# Shaping a nanobody against a Fido domain protein

The target is a Fido domain-containing protein from Lactobacillales, possibly a single domain of it. The site lies toward its C-terminal end, on helices and their adjoining loops.

Target sequence: MNYLQVEDVVRINTKLISETSQGELIGIKDATALDMAINQPKQIVYGEELYPTIYDKAAILAINLAKKHPFQNANKRTALVSMIVFFTINGYTTNFERKETVQFILDITTSKQDFDTLKRSVTVFLKCSDKIGQHVR

Starting nanobody: QVQLQESGGGLVQPGGSLRLSCAASGSISSFFFMGWYRQAPGKQRELVAAILGSGLKAYADSVKGRFTISRDNAKNTVYLQMNSLKPEDTAVYYCTALFRSSTPEYWGQGTQVTVSS

All structures here, and all verdicts on binding, are computed rather than measured. Numbering runs sequentially along each chain, with no antibody scheme. Each step makes substitutions in the best design so far and is compared with it.

## Step 1

Do lysine in place of Ser54 and asparagine in place of Arg100 help, hurt or make no difference?

They hurt predicted binding badly. The binder's Ser54 rests against target Gln103, while its Arg100 forms a salt bridge with target Asp107 and a backbone hydrogen bond with Lys112. The variant cannot be placed reliably. Losing the charge pair is a plausible cause, though neither substitution is tested alone.

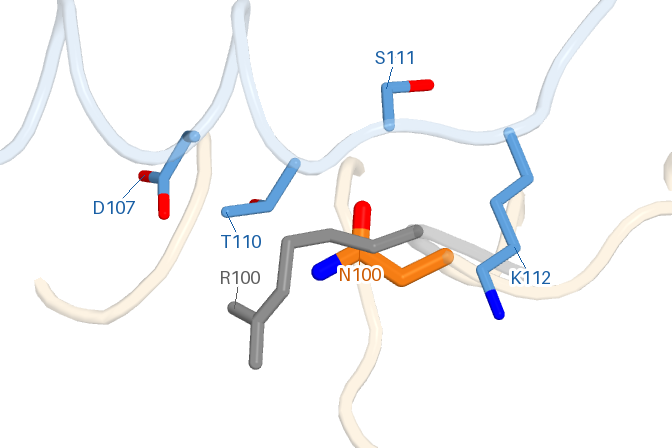
Asparagine (orange) in place of Arg100 (gray), with target Asp107 and Lys112 (blue). Throughout, dashed lines are the polar contacts of just the one model drawn; only those that persist from model to model count as bonds in the text.

## Step 2

Does binding rise with methionine in place of Leu56?

Yes, it is predicted to rise, and the substitution is kept. Both side chains reach from CDR2 to target Phe96, Glu100, Phe104 and Phe125, though only leucine contacts Lys131. Flexible, unbranched methionine may fit better among the aromatic rings.

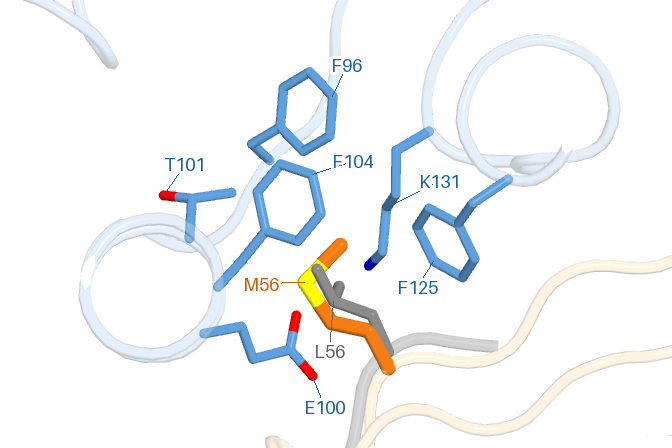
Methionine in place of Leu56, with target Phe96, Phe104 and Phe125.

## Step 3

With lysine in place of Phe32 and histidine in place of Thr103, does the binder hold on any differently?

Yes, its computed hold is far weaker. In CDR1, Phe32 lies against target Asp107, Ile108, Leu118 and Val122, while in CDR3 the backbone of Thr103 bonds to target Gln113. No dependable complex emerges afterward. Lysine may suit that largely hydrophobic patch poorly, but histidine could share the blame.

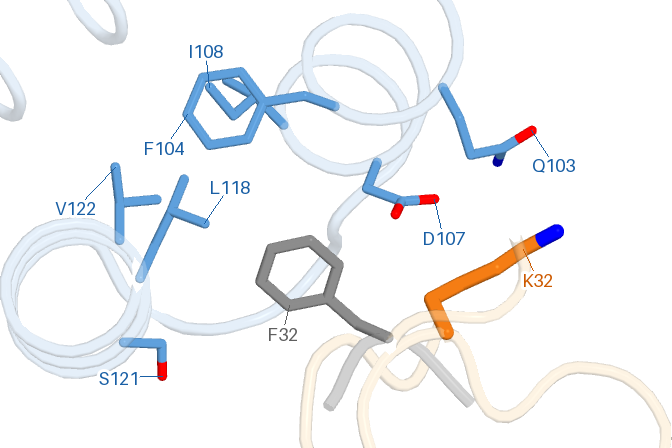
Lysine in place of Phe32, with target Asp107, Ile108, Leu118 and Val122.

## Step 4

Does binding get worse or better with tyrosine in place of Phe32?

Much worse, the prediction says. Adding a single hydroxyl to the ring leaves the binder without a convincing position. That group may be buried near target Ile108, Leu118 and Val122 with no hydrogen-bond partner.

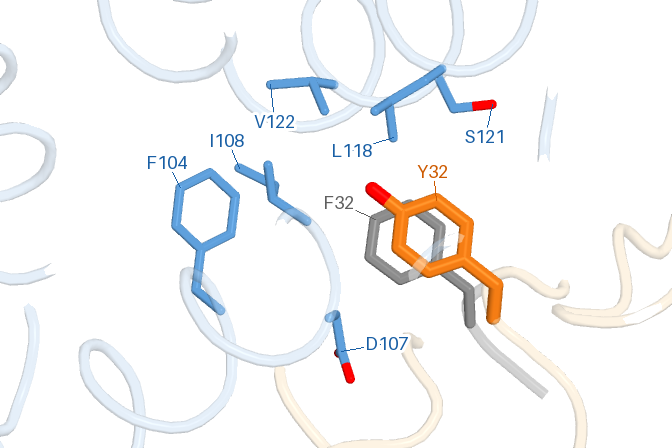
Tyrosine in place of Phe32, with target Ile108, Leu118 and Val122.

## Step 5

Tighter or looser binding with threonine in place of both Ser54 and Lys57?

Far looser, as modelled. Of these CDR2 residues, Ser54 meets target Gln103 and Lys57 only grazes target Phe125 and Asp130. The variant's placement is uncertain, and those modest contacts do not explain so large a loss.

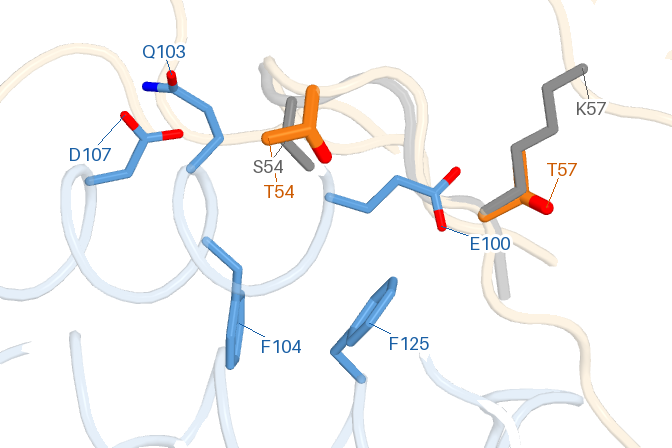
Threonines in place of Ser54 and Lys57, laid onto the earlier pose, with target Gln103 and Phe125.

## Step 6

Should a design with aspartate in place of Leu52 and proline in place of Leu98 bind worse than the best design so far?

Yes, it is expected to bind far worse. The binder's Leu52 covers target Phe104 and Phe125, and its Leu98 meets target Gln113 and Thr117. The variant finds no reliable fit. A charge against aromatic rings, a proline distorting CDR3, or both could be responsible.

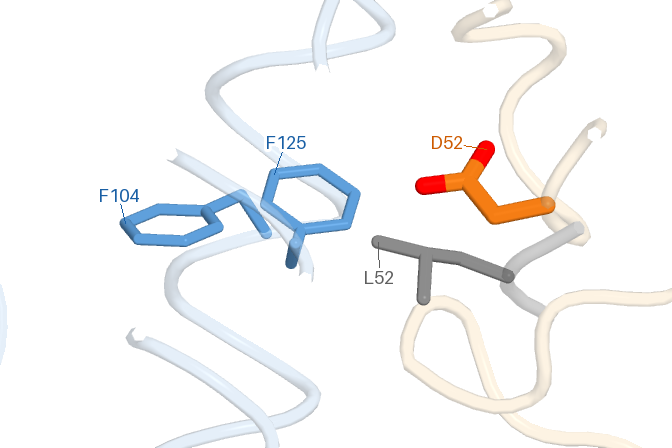
Aspartate in place of Leu52, with target Phe104 and Phe125.

## Step 7

Is lysine in place of Met56 helpful, harmful or neutral?

Neutral in the prediction, so methionine stays. The pose is different, however: lysine leaves the aromatic patch, contacting target Asp8 and hydrogen-bonding to the backbone of Tyr3. The tie is therefore no evidence that the original patch accepts a charge.

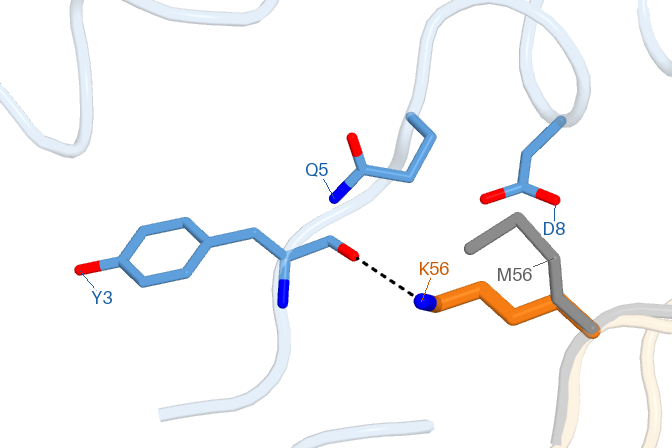
Lysine in place of Met56, with the old binder laid onto the new pose beside target Tyr3, Gln5 and Asp8.

## Step 8

Does binding rise with serine in place of Phe99 and alanine in place of Pro104?

Yes, computed binding rises, and both are carried forward. Ser99 preserves a backbone hydrogen bond to target Gln113, and Ala104 makes one where proline had no steady contact. Alanine has the backbone NH that proline lacks, which may help, though the substitutions are not separated.

Elsewhere in CDR3, Ser102 takes over from Ser101 and Thr103 in bonding to Gln113, and Arg100 loses its packing against target Asp107 but keeps the salt bridge. The binder's Phe33 gains contact with target Ser121 and Val124.

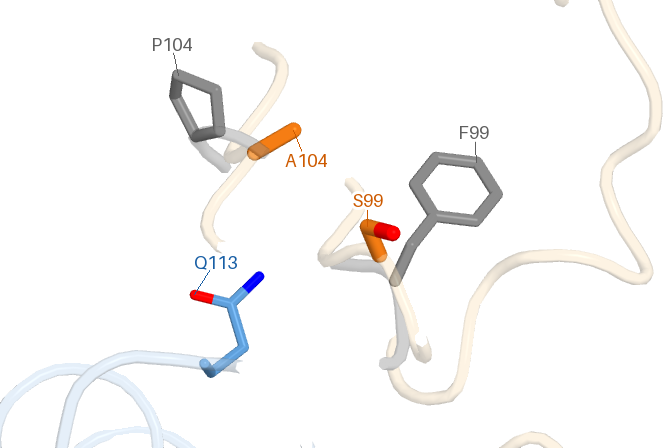
Serine in place of Phe99 and alanine in place of Pro104, with target Gln113.

## Step 9

Does threonine in place of Ser102 change the binder's hold?

Not really: the predicted hold is about the same, and serine stays. Either residue bonds to target Gln113 through its backbone, so the side chain may matter little. The binder's Arg100 loses its backbone bond with target Lys112 at no evident cost.

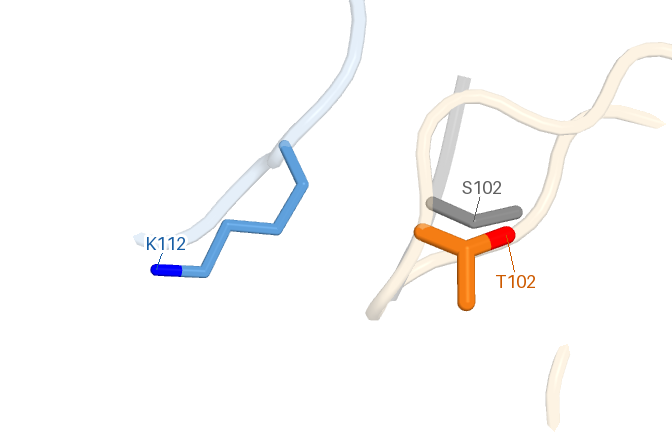
Threonine in place of Ser102, with target Lys112.

## Step 10

Is binding worse or better with tryptophan in place of Phe32 and proline in place of Thr103?

Better, as modelled, and both are kept. Trp32 retains the contacts with target Asp107 and Leu118 and adds a hydrogen bond to Gln113. Pro103 settles against target Lys112, which threonine only brushed. The binder's Phe33 loses target Val124, and its Arg100 loses the backbone bond with Lys112.

Tryptophan's ring NH may find a partner that tyrosine's hydroxyl cannot, and proline may steady CDR3. Either could account for the gain.

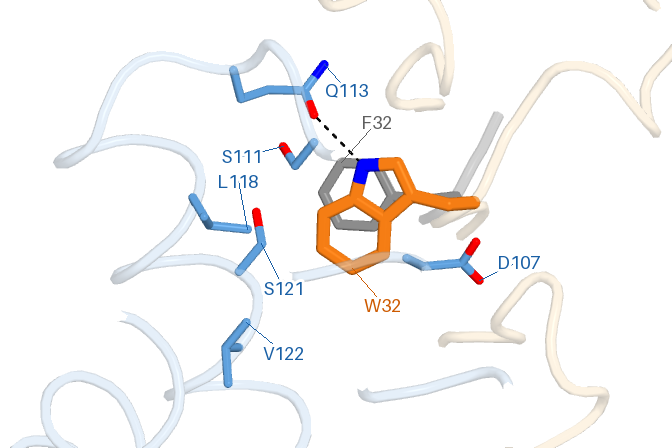
Tryptophan in place of Phe32, with target Asp107, Gln113 and Leu118.

## Step 11

Tighter or looser with leucine in place of Met34?

Neither, by the prediction, so methionine remains. This CDR1 position makes no lasting contact with the target before or after.

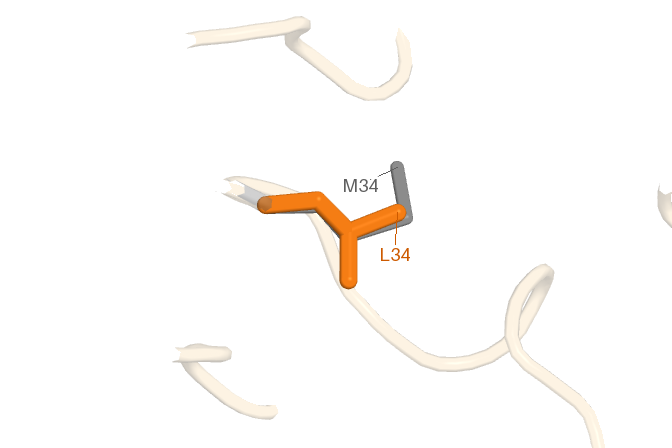
Leucine in place of Met34, with no target residue close enough to draw.

## Step 12

Should arginine in place of Ser30 and threonine in place of Ser101 weaken binding?

No, it is expected to stay about level, and neither is adopted. Binder position 30 still has no steady partner, and position 101 still only skims target Lys112.

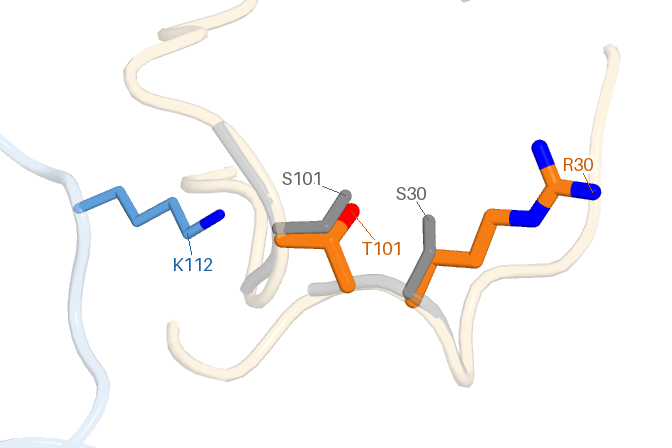
Arginine in place of Ser30 and threonine in place of Ser101, with target Lys112.

## Step 13

Do asparagine in place of Gly55 and valine in place of Ala58 help or hurt?

They hurt computed binding greatly. Val58 adds target Ser129 to alanine's contacts with Phe125 and Cys128, and the binder's Phe33 regains target Val124. However, Asn55 lacks glycine's light touch on target Glu100, while binder Ser54 and Leu52 lose target Glu100 and Phe104, respectively. Extra bulk at either position may shift CDR2 out of place.

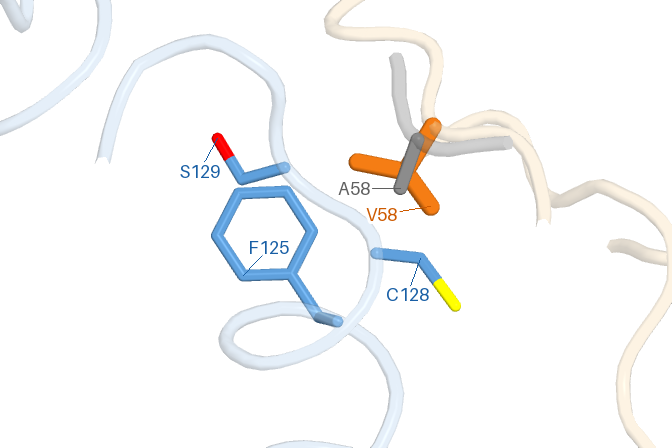
Valine in place of Ala58, with target Phe125, Cys128 and Ser129.

## Step 14

Does binding rise with leucine in place of Phe33 and isoleucine in place of Leu52?

No, it is predicted to fall steeply. Ile52 still meets target Phe104 and Phe125, but Leu33 loses target Ser121. The binder's Trp32 trades target Leu118 for Ser121, and its Pro103 leaves target Lys112. Both substitutions are hydrophobic, which suggests that shape matters at one or both positions.

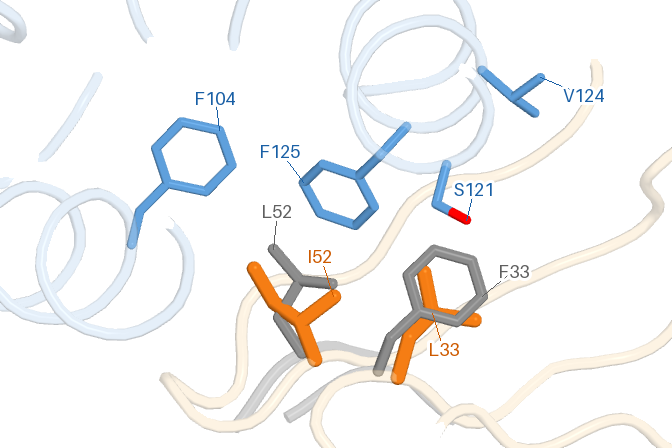
Leucine in place of Phe33 and isoleucine in place of Leu52, with target Phe104, Ser121 and Phe125.

## Step 15

With isoleucine in place of Lys57, does the binder hold on any differently?

Not appreciably in the model, so lysine stays. Both residues merely graze target Phe125, Ser129 and Asp130, which may explain why the charge is dispensable.

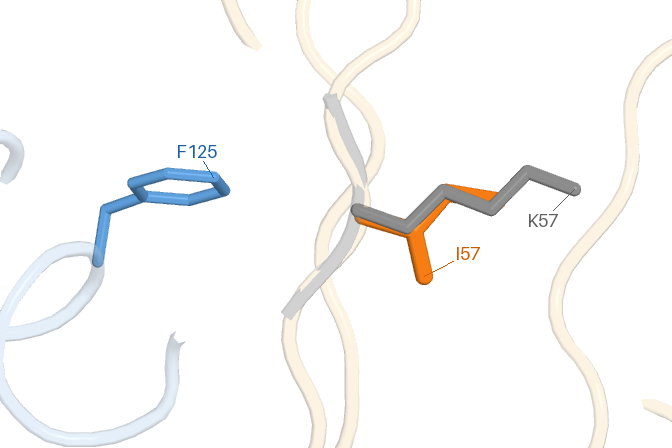
Isoleucine in place of Lys57, with target Phe125.

## Step 16

Does binding get worse or better with leucine in place of both Ile28 and Met34?

Neither, as computed, and the pair is set aside. These CDR1 positions do not consistently touch the target in either design.

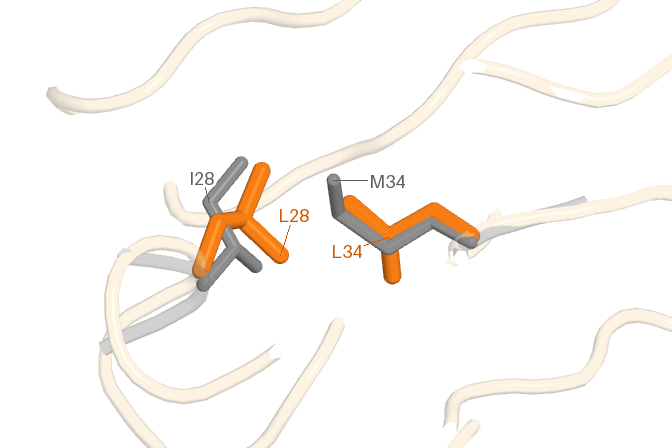
Leucines in place of Ile28 and Met34, with no target residue close enough to draw.

## Step 17

Should a design with arginine in place of Met56 and asparagine in place of Ser99 bind worse than the best design so far?

Yes, it is predicted to bind far worse. The binder's Met56 sits among the target's phenylalanines and its Ser99 bonds to target Gln113, whereas the variant has no trustworthy placement. Together with the changed pose for lysine, this suggests the aromatic patch disfavors a positive charge, though asparagine may contribute.

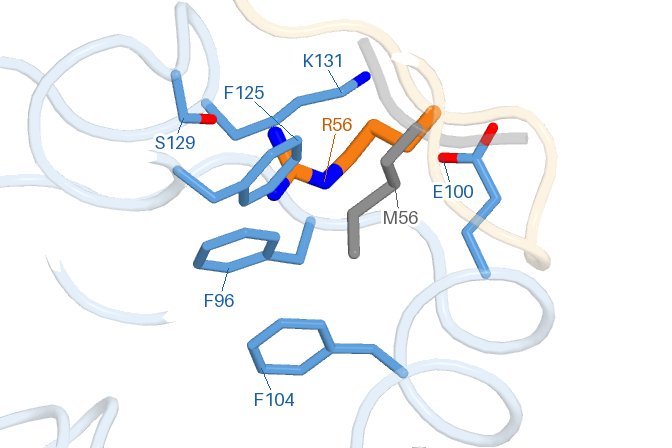
Arginine in place of Met56, laid onto the earlier pose, with target Phe96, Phe104 and Phe125.

## What does this target want from a binder?

The best design overall comes from step 10 and is predicted to bind far better than the start, with a confidently modelled interface. It carries Trp32, Met56, Ser99, Pro103 and Ala104.

Final sequence: QVQLQESGGGLVQPGGSLRLSCAASGSISSFWFMGWYRQAPGKQRELVAAILGSGMKAYADSVKGRFTISRDNAKNTVYLQMNSLKPEDTAVYYCTALSRSSPAEYWGQGTQVTVSS

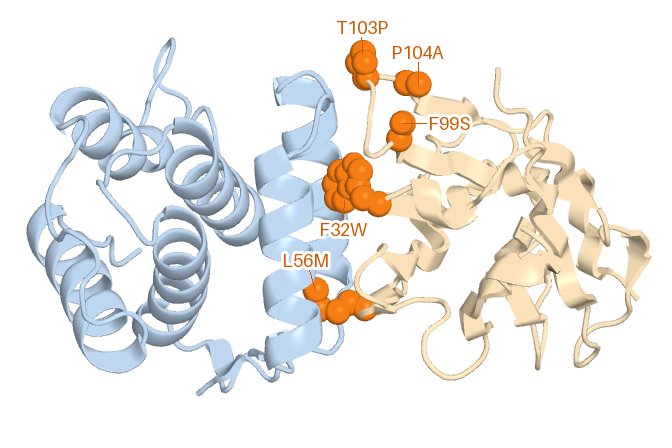
The final complex, with the target pale blue, the binder pale orange and side chains that differ from the start as orange spheres.

In CDR2, the predictions favor hydrophobic side chains on the target's patch of Phe96, Phe104 and Phe125: Leu52 and flexible Met56, the only gain traced to a single substitution. They are flanked by small residues at 54, 55 and 58. Nearby, framework Leu47 and the backbone of binder Tyr59 engage target Cys128.

In CDR1, they favor aromatic rings, with tryptophan or phenylalanine at 32 against target Leu118, and Phe33 against target Ser121. In CDR3, they favor Arg100 paired with target Asp107, nonpolar Leu98 and Pro103 against the target's Lys112–Thr117 stretch, and a loop whose backbone bonds to target Gln113 from positions 99, 102 and 104.

They argue against tyrosine at 32. Less certainly, because these substitutions come in pairs, they disfavor charges on the hydrophobic patches, added bulk at the small CDR2 positions, proline at 98, and giving up Phe33 or Arg100. Changes confined to residues with little or no target contact leave predicted binding about where it is.